User: The target is small nuclear ribonucleoprotein E from Agaricomycotina: MSGRKVMVQPINIIFSHLQKHNRVAIWLYDNNDFRIEAYIIGFDEFMNVVLDDAEEVYDCGAKPGKEVPPRRELGRILLKGDNITLIQPVTA

The starting binder is an antibody Fv: VH: QVQLQESGPELVKPGASVKISCKASGYSLTSELMSWVKQSNGKSLEWIGIIEPLLSLTNYNQKFKGKATLTVDQASSTAYMQLNSLTSEDSAVYYCVRIDPRHFHFDYWGQGTTLTVSS VL: DIVLTQSPSSIYASLGERVTLTCKASQDIEKLVNWFQQKPGKSPKTLIYRASKLADGVPSRFSGGGSGQDYSLTISSLEFEDIGIYYCLQTDELPLTFGGGTRLEIK

Predicted starting complex, target first:
Amino acid sequence: MSGRKVMVQPINIIFSHLQKHNRVAIWLYDNNDFRIEAYIIGFDEFMNVVLDDAEEVYDCGAKPGKEVPPRRELGRILLKGDNITLIQPVTA
Amino acid sequence: QVQLQESGPELVKPGASVKISCKASGYSLTSELMSWVKQSNGKSLEWIGIIEPLLSLTNYNQKFKGKATLTVDQASSTAYMQLNSLTSEDSAVYYCVRIDPRHFHFDYWGQGTTLTVSS
Amino acid sequence: DIVLTQSPSSIYASLGERVTLTCKASQDIEKLVNWFQQKPGKSPKTLIYRASKLADGVPSRFSGGGSGQDYSLTISSLEFEDIGIYYCLQTDELPLTFGGGTRLEIK
Repeated sequence: MSGRKVMVQPINIIFSHLQKHNRVAIWLYDNNDFRIEAYIIGFDEFMNVVLDDAEEVYDCGAKPGKEVPPRRELGRILLKGDNITLIQPVTA
Repeated sequence: QVQLQESGPELVKPGASVKISCKASGYSLTSELMSWVKQSNGKSLEWIGIIEPLLSLTNYNQKFKGKATLTVDQASSTAYMQLNSLTSEDSAVYYCVRIDPRHFHFDYWGQGTTLTVSS
Repeated sequence: DIVLTQSPSSIYASLGERVTLTCKASQDIEKLVNWFQQKPGKSPKTLIYRASKLADGVPSRFSGGGSGQDYSLTISSLEFEDIGIYYCLQTDELPLTFGGGTRLEIK
């Protein structure tokens, strides 16, 4: 299709992470205290996601003089799409 | 032995609705994704949508929004597809298909449900 | 939507012949291609996923390859049981889309 701009739909970004089975970091609206790290194993048209092996990770909310809490295992959870600010691959 | 057993053939009138079932056995229904595929004229294949069966999250091909509704009954290990407002264009064979979410490949197909819509 | 073009639409080949089927995508699909076999009167059966990975229980005479926009399925030595229609499916982007199929028949 000469001259046609290919648009990457937001749902295809979610689908790419699911299909590649890469672990993602998910940042929540108006929340600087933790992020969620998980695999995406389900989604819908509203960008709600089913997360597997989900963990709350607190090192982004560390305060001076305070120990960083250990990761909290969440297992399999639903995360509502309207609470998600950013999804990015976890790079070890 | 993984099996997907679909409901039997349906003959329906235009304007009606039908609900096709897909009973899963040999694995835990909630561990994998389920998809549905339409085969028209004995050849043409179209993807209808996908459901994550534990929390019932769905994603549909835009062509089938409003036509198809995917659901799951975990207690009976059965996935369902409801087709609404049937026309002759909906006459086809419909397959349920399991998808491994870790490799995202279609690994097991149901035997198909023939739907005939006739006036 | 990503269009998959399968050619030829029909193949007539002899037993024991090497047969190659092609699937061309309208854009790079990063090897995210599945191949299915549908025997007469039966439901589809998955042969290949991720362009080249053989599904469980599929005979080793089947193989897949390709990259970018161009993919192929090869049967190294054709057998009577291989009669049917072969489809490719892309899983790179939603909506998922199938090729139109290639019918394989034996002379």

Where do they meet?

Expert: All structures and binding effects here are computed, not measured. Numbering is sequential along each chain, and binder residues are marked heavy or light. Heavy CDR2 lies against target strands carrying Phe43, Val50 and Leu78, while heavy CDR3 and the light chain meet a helix carrying Asn12, Phe15 and Gln19.

User: Could heavy Asn59 to Trp with heavy Pro101 to Met give a tighter hold?

Expert: Heavy Asn59 rests on target Phe43, and heavy Pro101 grazes Leu18, His21 and Ile41. The predicted hold stays similar, so the start remains the reference. Tryptophan adds target Leu18 and Gly42, and methionine meets Ile41, but contacts lost elsewhere with His21 and Gln19 may offset this.

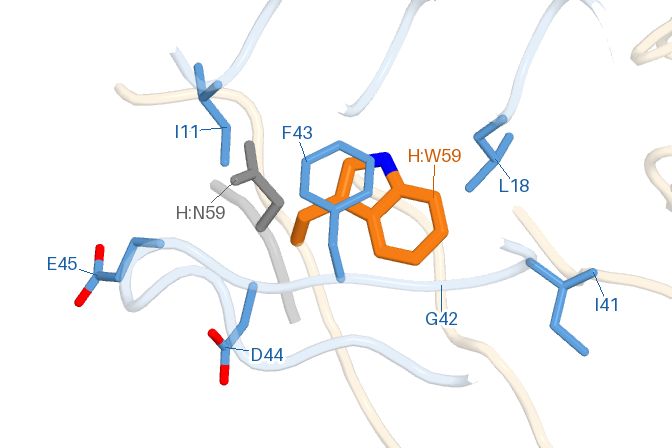
Heavy Asn59 to Trp, with the old side chain gray, the new orange, and target residues including Leu18 and Phe43 blue. Here and below, any dashes link polar atoms that lie close in one sampled model; only those that persist from model to model count as bonds in the text.

User: Does heavy Leu55 to Phe improve binding?

Expert: The leucine touches target Val50 and Leu78. Predicted binding improves, and this variant becomes the reference. Phenylalanine keeps both contacts and adds Ile77, probably covering this hydrophobic patch more fully. Heavy Pro101 also settles against target Ile41.

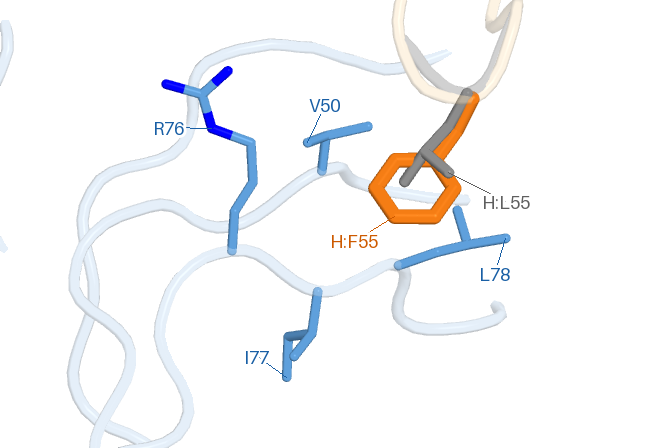
Heavy Leu55 to Phe beside target Val50, Ile77 and Leu78.

User: Evaluate heavy Arg102 to Pro with light Glu93 to Met.

Expert: The arginine touches target His21 and forms a salt bridge with Asp52, close to Arg76; the glutamate skims Asn12 and Phe15. The variant is predicted to match the reference and is set aside. Proline keeps target His21, and methionine meets Asn12. Losing the salt bridge may balance relief from repulsion by Arg76.

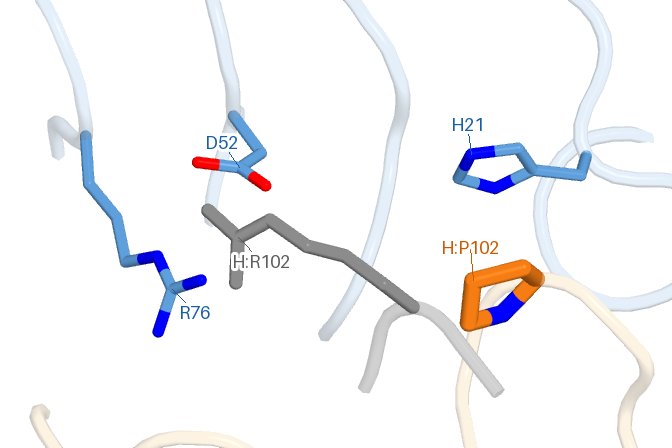
Heavy Arg102 to Pro near target His21, Asp52 and Arg76.

User: Is binding preserved, improved or reduced by heavy Leu57 to Arg with light Leu94 to Met?

Expert: Heavy Leu57 nestles among target Phe43, Asp44, Asn48, Val49, Val50 and Leu78. Light Leu94 touches Phe15 and Phe43, its backbone hydrogen-bonding to Asn12. Predicted binding is reduced, so the reference stands. Methionine keeps those contacts, while arginine gains a salt bridge to target Asp44 but loses Asn48 and Val49. A charge may suit this largely nonpolar niche poorly.

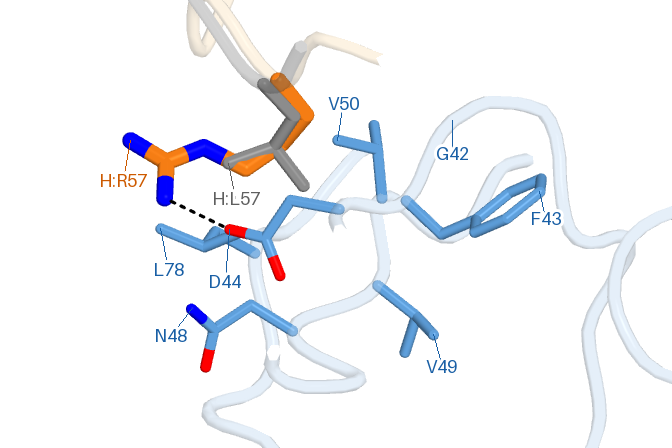
Heavy Leu57 to Arg among target Asp44, Asn48 and Val49.

User: How does heavy Arg102 to Pro alone affect the bound state?

Expert: This removes the arginine beside target His21, Asp52 and Arg76. The modelled bound state is about as stable, and the reference stays. Proline retains only His21, suggesting the salt bridge brings little net benefit.

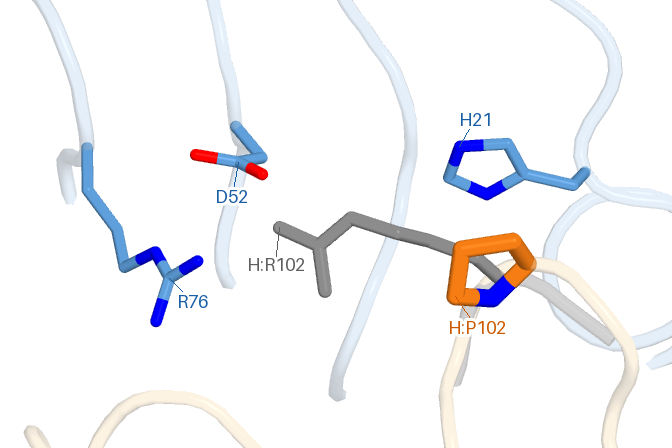
Heavy Arg102 to Pro beside target His21, Asp52 and Arg76.

User: Could heavy Thr30 to Pro, heavy Leu57 to Gly and light Leu94 to Met tighten the hold?

Expert: The threonine's backbone hydrogen-bonds to target Arg76, heavy Leu57 fills its niche, and light Leu94 meets Asn12, Phe15 and Phe43. The predicted hold is far looser, and the variant is dropped. Methionine preserves its contacts, but proline loses the hydrogen bond and glycine only brushes target Phe43 and Asp44. The emptied niche is a plausible cause, though not isolated.

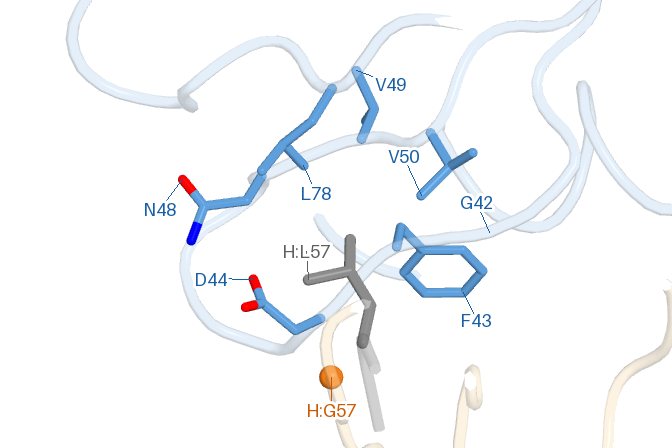
Heavy Leu57 to Gly among target Phe43, Val50 and Leu78.

User: Does binding improve with heavy Leu57 to Tyr, Asn59 to Ile and Arg102 to His?

Expert: The originals meet the strand niche, target Phe43, and target His21 and Asp52, respectively. Predicted binding declines sharply, so none is kept. Isoleucine meets target Phe15, and histidine hydrogen-bonds to His21 and Asp52. Tyrosine reaches Ile11 and Glu45 but leaves Asn48, Val49, Val50 and Leu78, perhaps being too bulky for the niche.

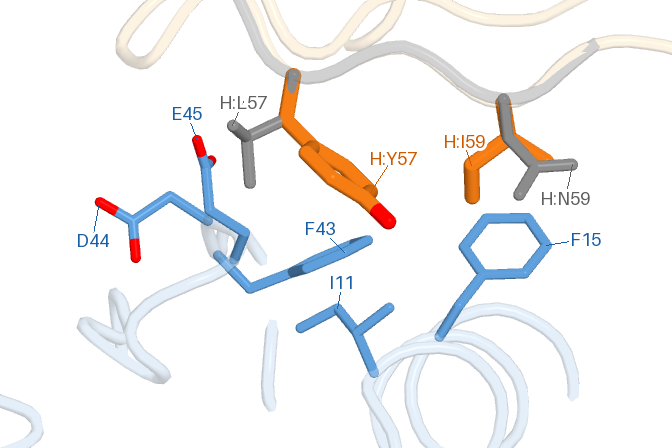
Heavy Leu57 to Tyr and Asn59 to Ile near target Phe15 and Phe43, with the old binder laid onto the new pose.

User: Evaluate light Thr91 to Asp.

Expert: In the reference, the threonine only grazes target Phe15 and Gln19. The variant is expected to perform similarly and is not adopted. Aspartate hydrogen-bonds to Gln19, while heavy Thr30 loses its bond to target Arg76, possibly cancelling the gain.

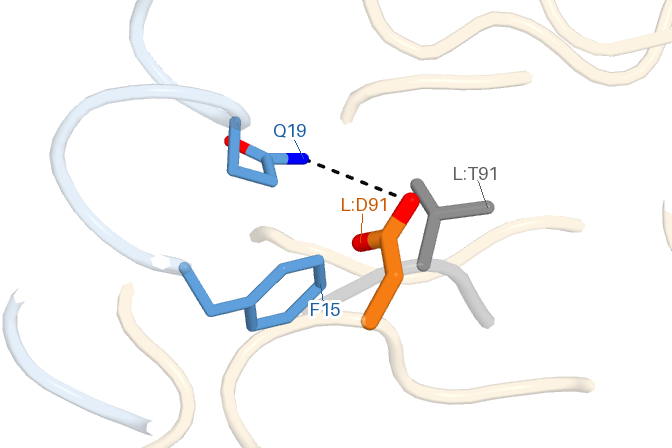
Light Thr91 to Asp beside target Phe15 and Gln19.

User: Is binding preserved, improved or reduced by heavy Leu33 to Ile, heavy Pro101 to Ser and light Asp92 to Ser?

Expert: The leucine skims target Leu18 and Ile41, the proline rests on Ile41, and the aspartate brushes Phe15. Predicted binding is preserved, leaving the reference unchanged. Isoleucine settles on Leu18, heavy Ser101 trades Ile41 for a backbone hydrogen bond to His21, and light Ser92 stays marginal, apparently an even exchange.

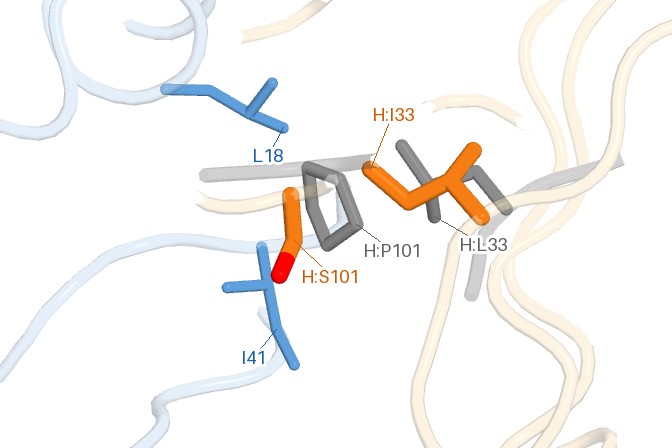
Heavy Pro101 to Ser and Leu33 to Ile near target Leu18 and Ile41.

User: What does light Glu93 to Met alone do to the bound state?

Expert: The glutamate scarcely reaches target Asn12 and Phe15. Computed stability is essentially unaltered, so the reference stays. Methionine lies against Asn12, and light Asp92 gains a salt bridge with target Lys5, seemingly too little to matter.

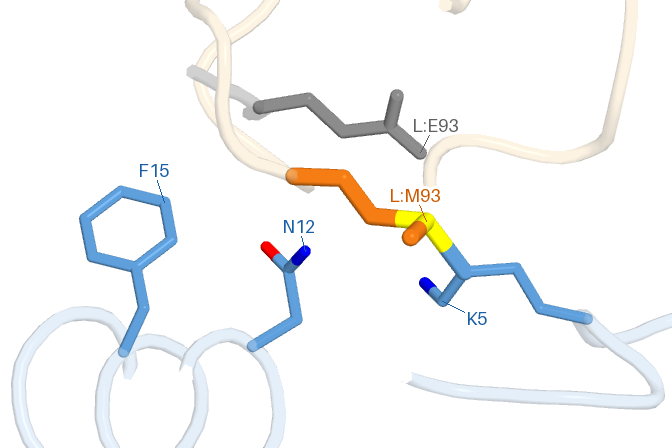
Light Glu93 to Met near target Lys5, Asn12 and Phe15.

User: Could heavy Glu52 to Lys with heavy Phe55 to Asn tighten the hold?

Expert: The glutamate contacts target Gly42 and Val50; the phenylalanine covers Val50, Ile77 and Leu78. The predicted hold is much looser, and the variant is discarded. No reliable pose emerges, so lost hydrophobic cover and an unfavorable charge reversal are only guesses.

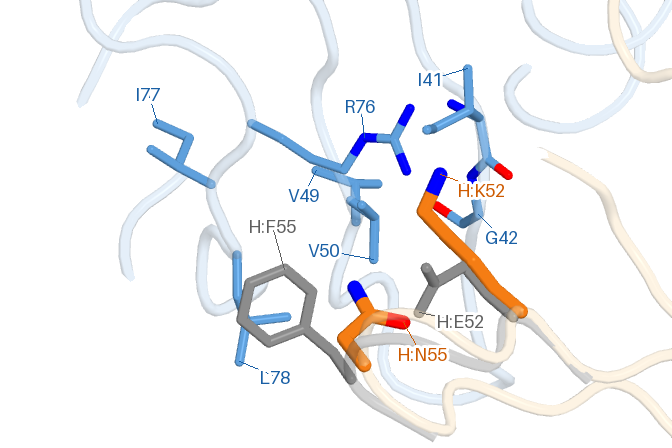
Heavy Phe55 to Asn and Glu52 to Lys, laid onto the earlier design's pose near target Val50, Arg76 and Leu78.

User: Does heavy Leu57 to Phe improve binding?

Expert: The leucine occupies the niche around target Phe43, Val50 and Leu78. Predicted binding declines steeply, so leucine stays. Phenylalanine touches the same residues, so the contacts do not explain the drop; its rigid ring may fit poorly.

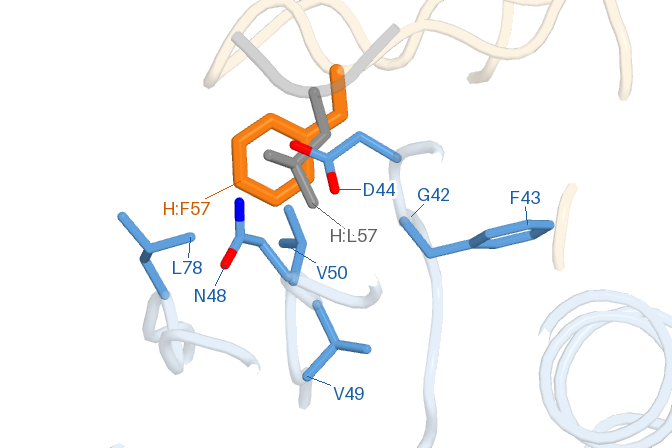
Heavy Leu57 to Phe among target Phe43, Val50 and Leu78.

User: Evaluate heavy Leu57 to Asp, heavy Arg102 to Tyr and light Glu93 to Ile.

Expert: The leucine fills the niche, the arginine meets target His21 and Asp52, and the glutamate skims Asn12 and Phe15. The variant is predicted to fall far below the reference and is dropped. Its pose is uncertain, but burying a carboxylate beside target Asp44 could be costly.

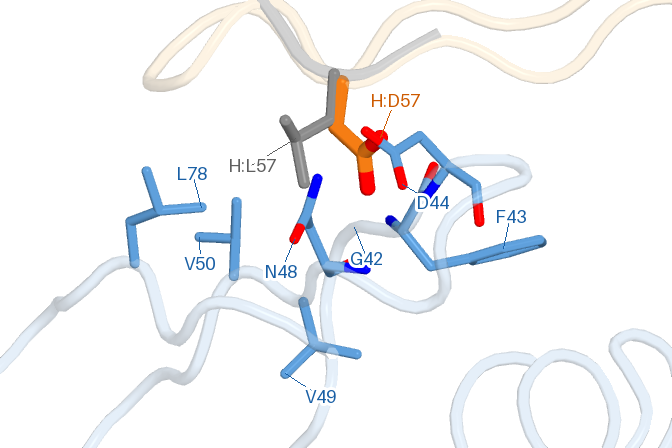
Heavy Leu57 to Asp, laid onto the earlier design's pose near target Asp44 and Val50.

User: Is binding preserved, improved or reduced by heavy Leu57 to Gly, heavy Phe104 to Leu and light Leu94 to Ile?

Expert: Heavy Leu57 sits in the niche, heavy Phe104 covers target Phe15, Leu18 and Gln19, and light Leu94 meets Asn12, Phe15 and Phe43. Predicted binding is greatly reduced, and the reference stands. There is no dependable pose, though packing may suffer on both strands and helix.

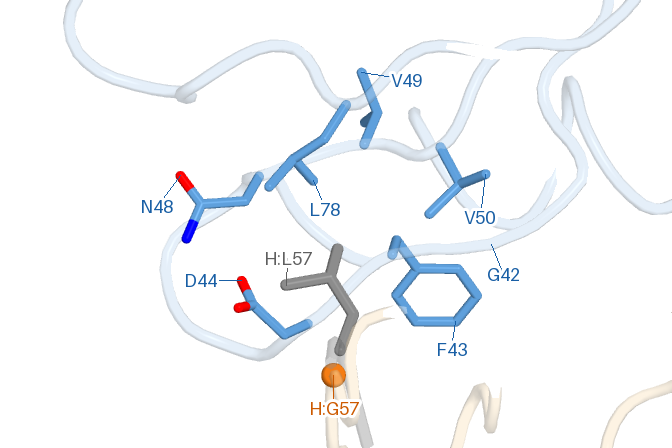
Heavy Leu57 to Gly with target Phe43, Val50 and Leu78.

User: How do light Thr91 to Asp and Glu93 to Met together affect the bound state?

Expert: The originals make only glancing contact around target Asn12, Phe15 and Gln19. The modelled bound state is stabilised, making this the reference. Aspartate hydrogen-bonds to Gln19, and methionine rests on Asn12. Neither helps clearly alone, so small gains probably add up.

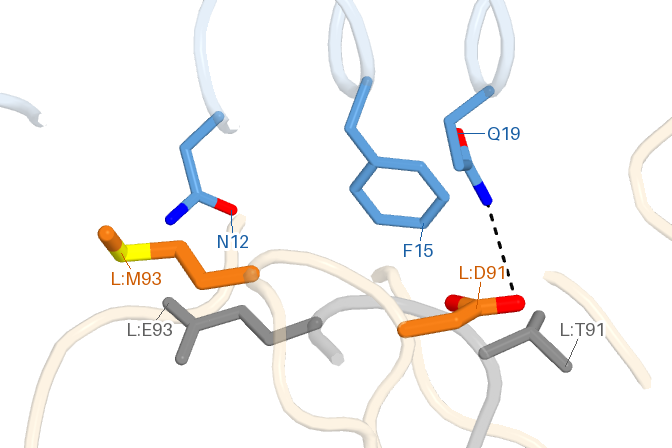
Light Thr91 to Asp and Glu93 to Met beside target Asn12, Phe15 and Gln19.

User: Could heavy Leu54 to Gly, Pro101 to Ile and His105 to Leu tighten the hold?

Expert: The leucine touches target Arg76, the proline touches Ile41, and the histidine has no lasting target contact. The predicted hold is tighter, and all three are kept. Isoleucine retains Ile41, the other two make no steady contact, and heavy Arg102 leaves target His21. These contacts do not explain the gain, and no single mutation can be credited.

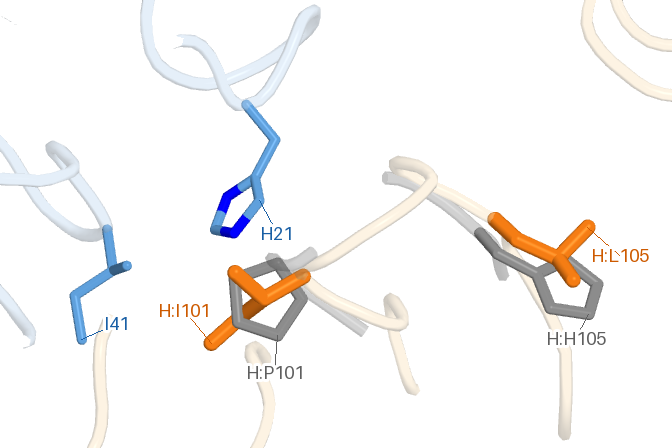
Heavy Pro101 to Ile and His105 to Leu with target His21 and Ile41.

User: Which design is best overall?

Expert: That last variant, with a confidently modelled interface and far better predicted binding than the start: VH: QVQLQESGPELVKPGASVKISCKASGYSLTSELMSWVKQSNGKSLEWIGIIEPGFSLTNYNQKFKGKATLTVDQASSTAYMQLNSLTSEDSAVYYCVRIDIRHFLFDYWGQGTTLTVSS VL: DIVLTQSPSSIYASLGERVTLTCKASQDIEKLVNWFQQKPGKSPKTLIYRASKLADGVPSRFSGGGSGQDYSLTISSLEFEDIGIYYCLQDDMLPLTFGGGTRLEIK

It carries heavy Gly54, Phe55, Ile101 and Leu105, plus light Asp91 and Met93.

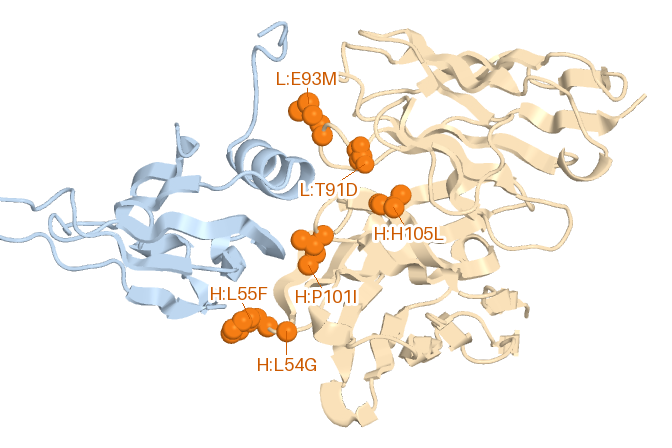
The final complex, with the target pale blue, the binder pale orange and side chains differing from the start as orange spheres.

User: What does this target want from a binder?

Expert: On the strands, the predictions favor well-fitted hydrophobic side chains: leucine at heavy 57, and phenylalanine at heavy 55 over target Val50, Ile77 and Leu78. On the helix, nonpolar heavy Phe104 and light Leu94 and Leu96 surround target Phe15, supported by the pairing of light Asp91, a hydrogen-bond acceptor for Gln19, with light Met93 against Asn12. Heavy 101 and 102 tolerate some variety.

The predictions argue against replacing heavy Glu52 and Phe55 together with lysine and asparagine, and against disturbing heavy Leu57. Every variant with glycine, a charge or a ring there fares worse, although only phenylalanine is tested alone.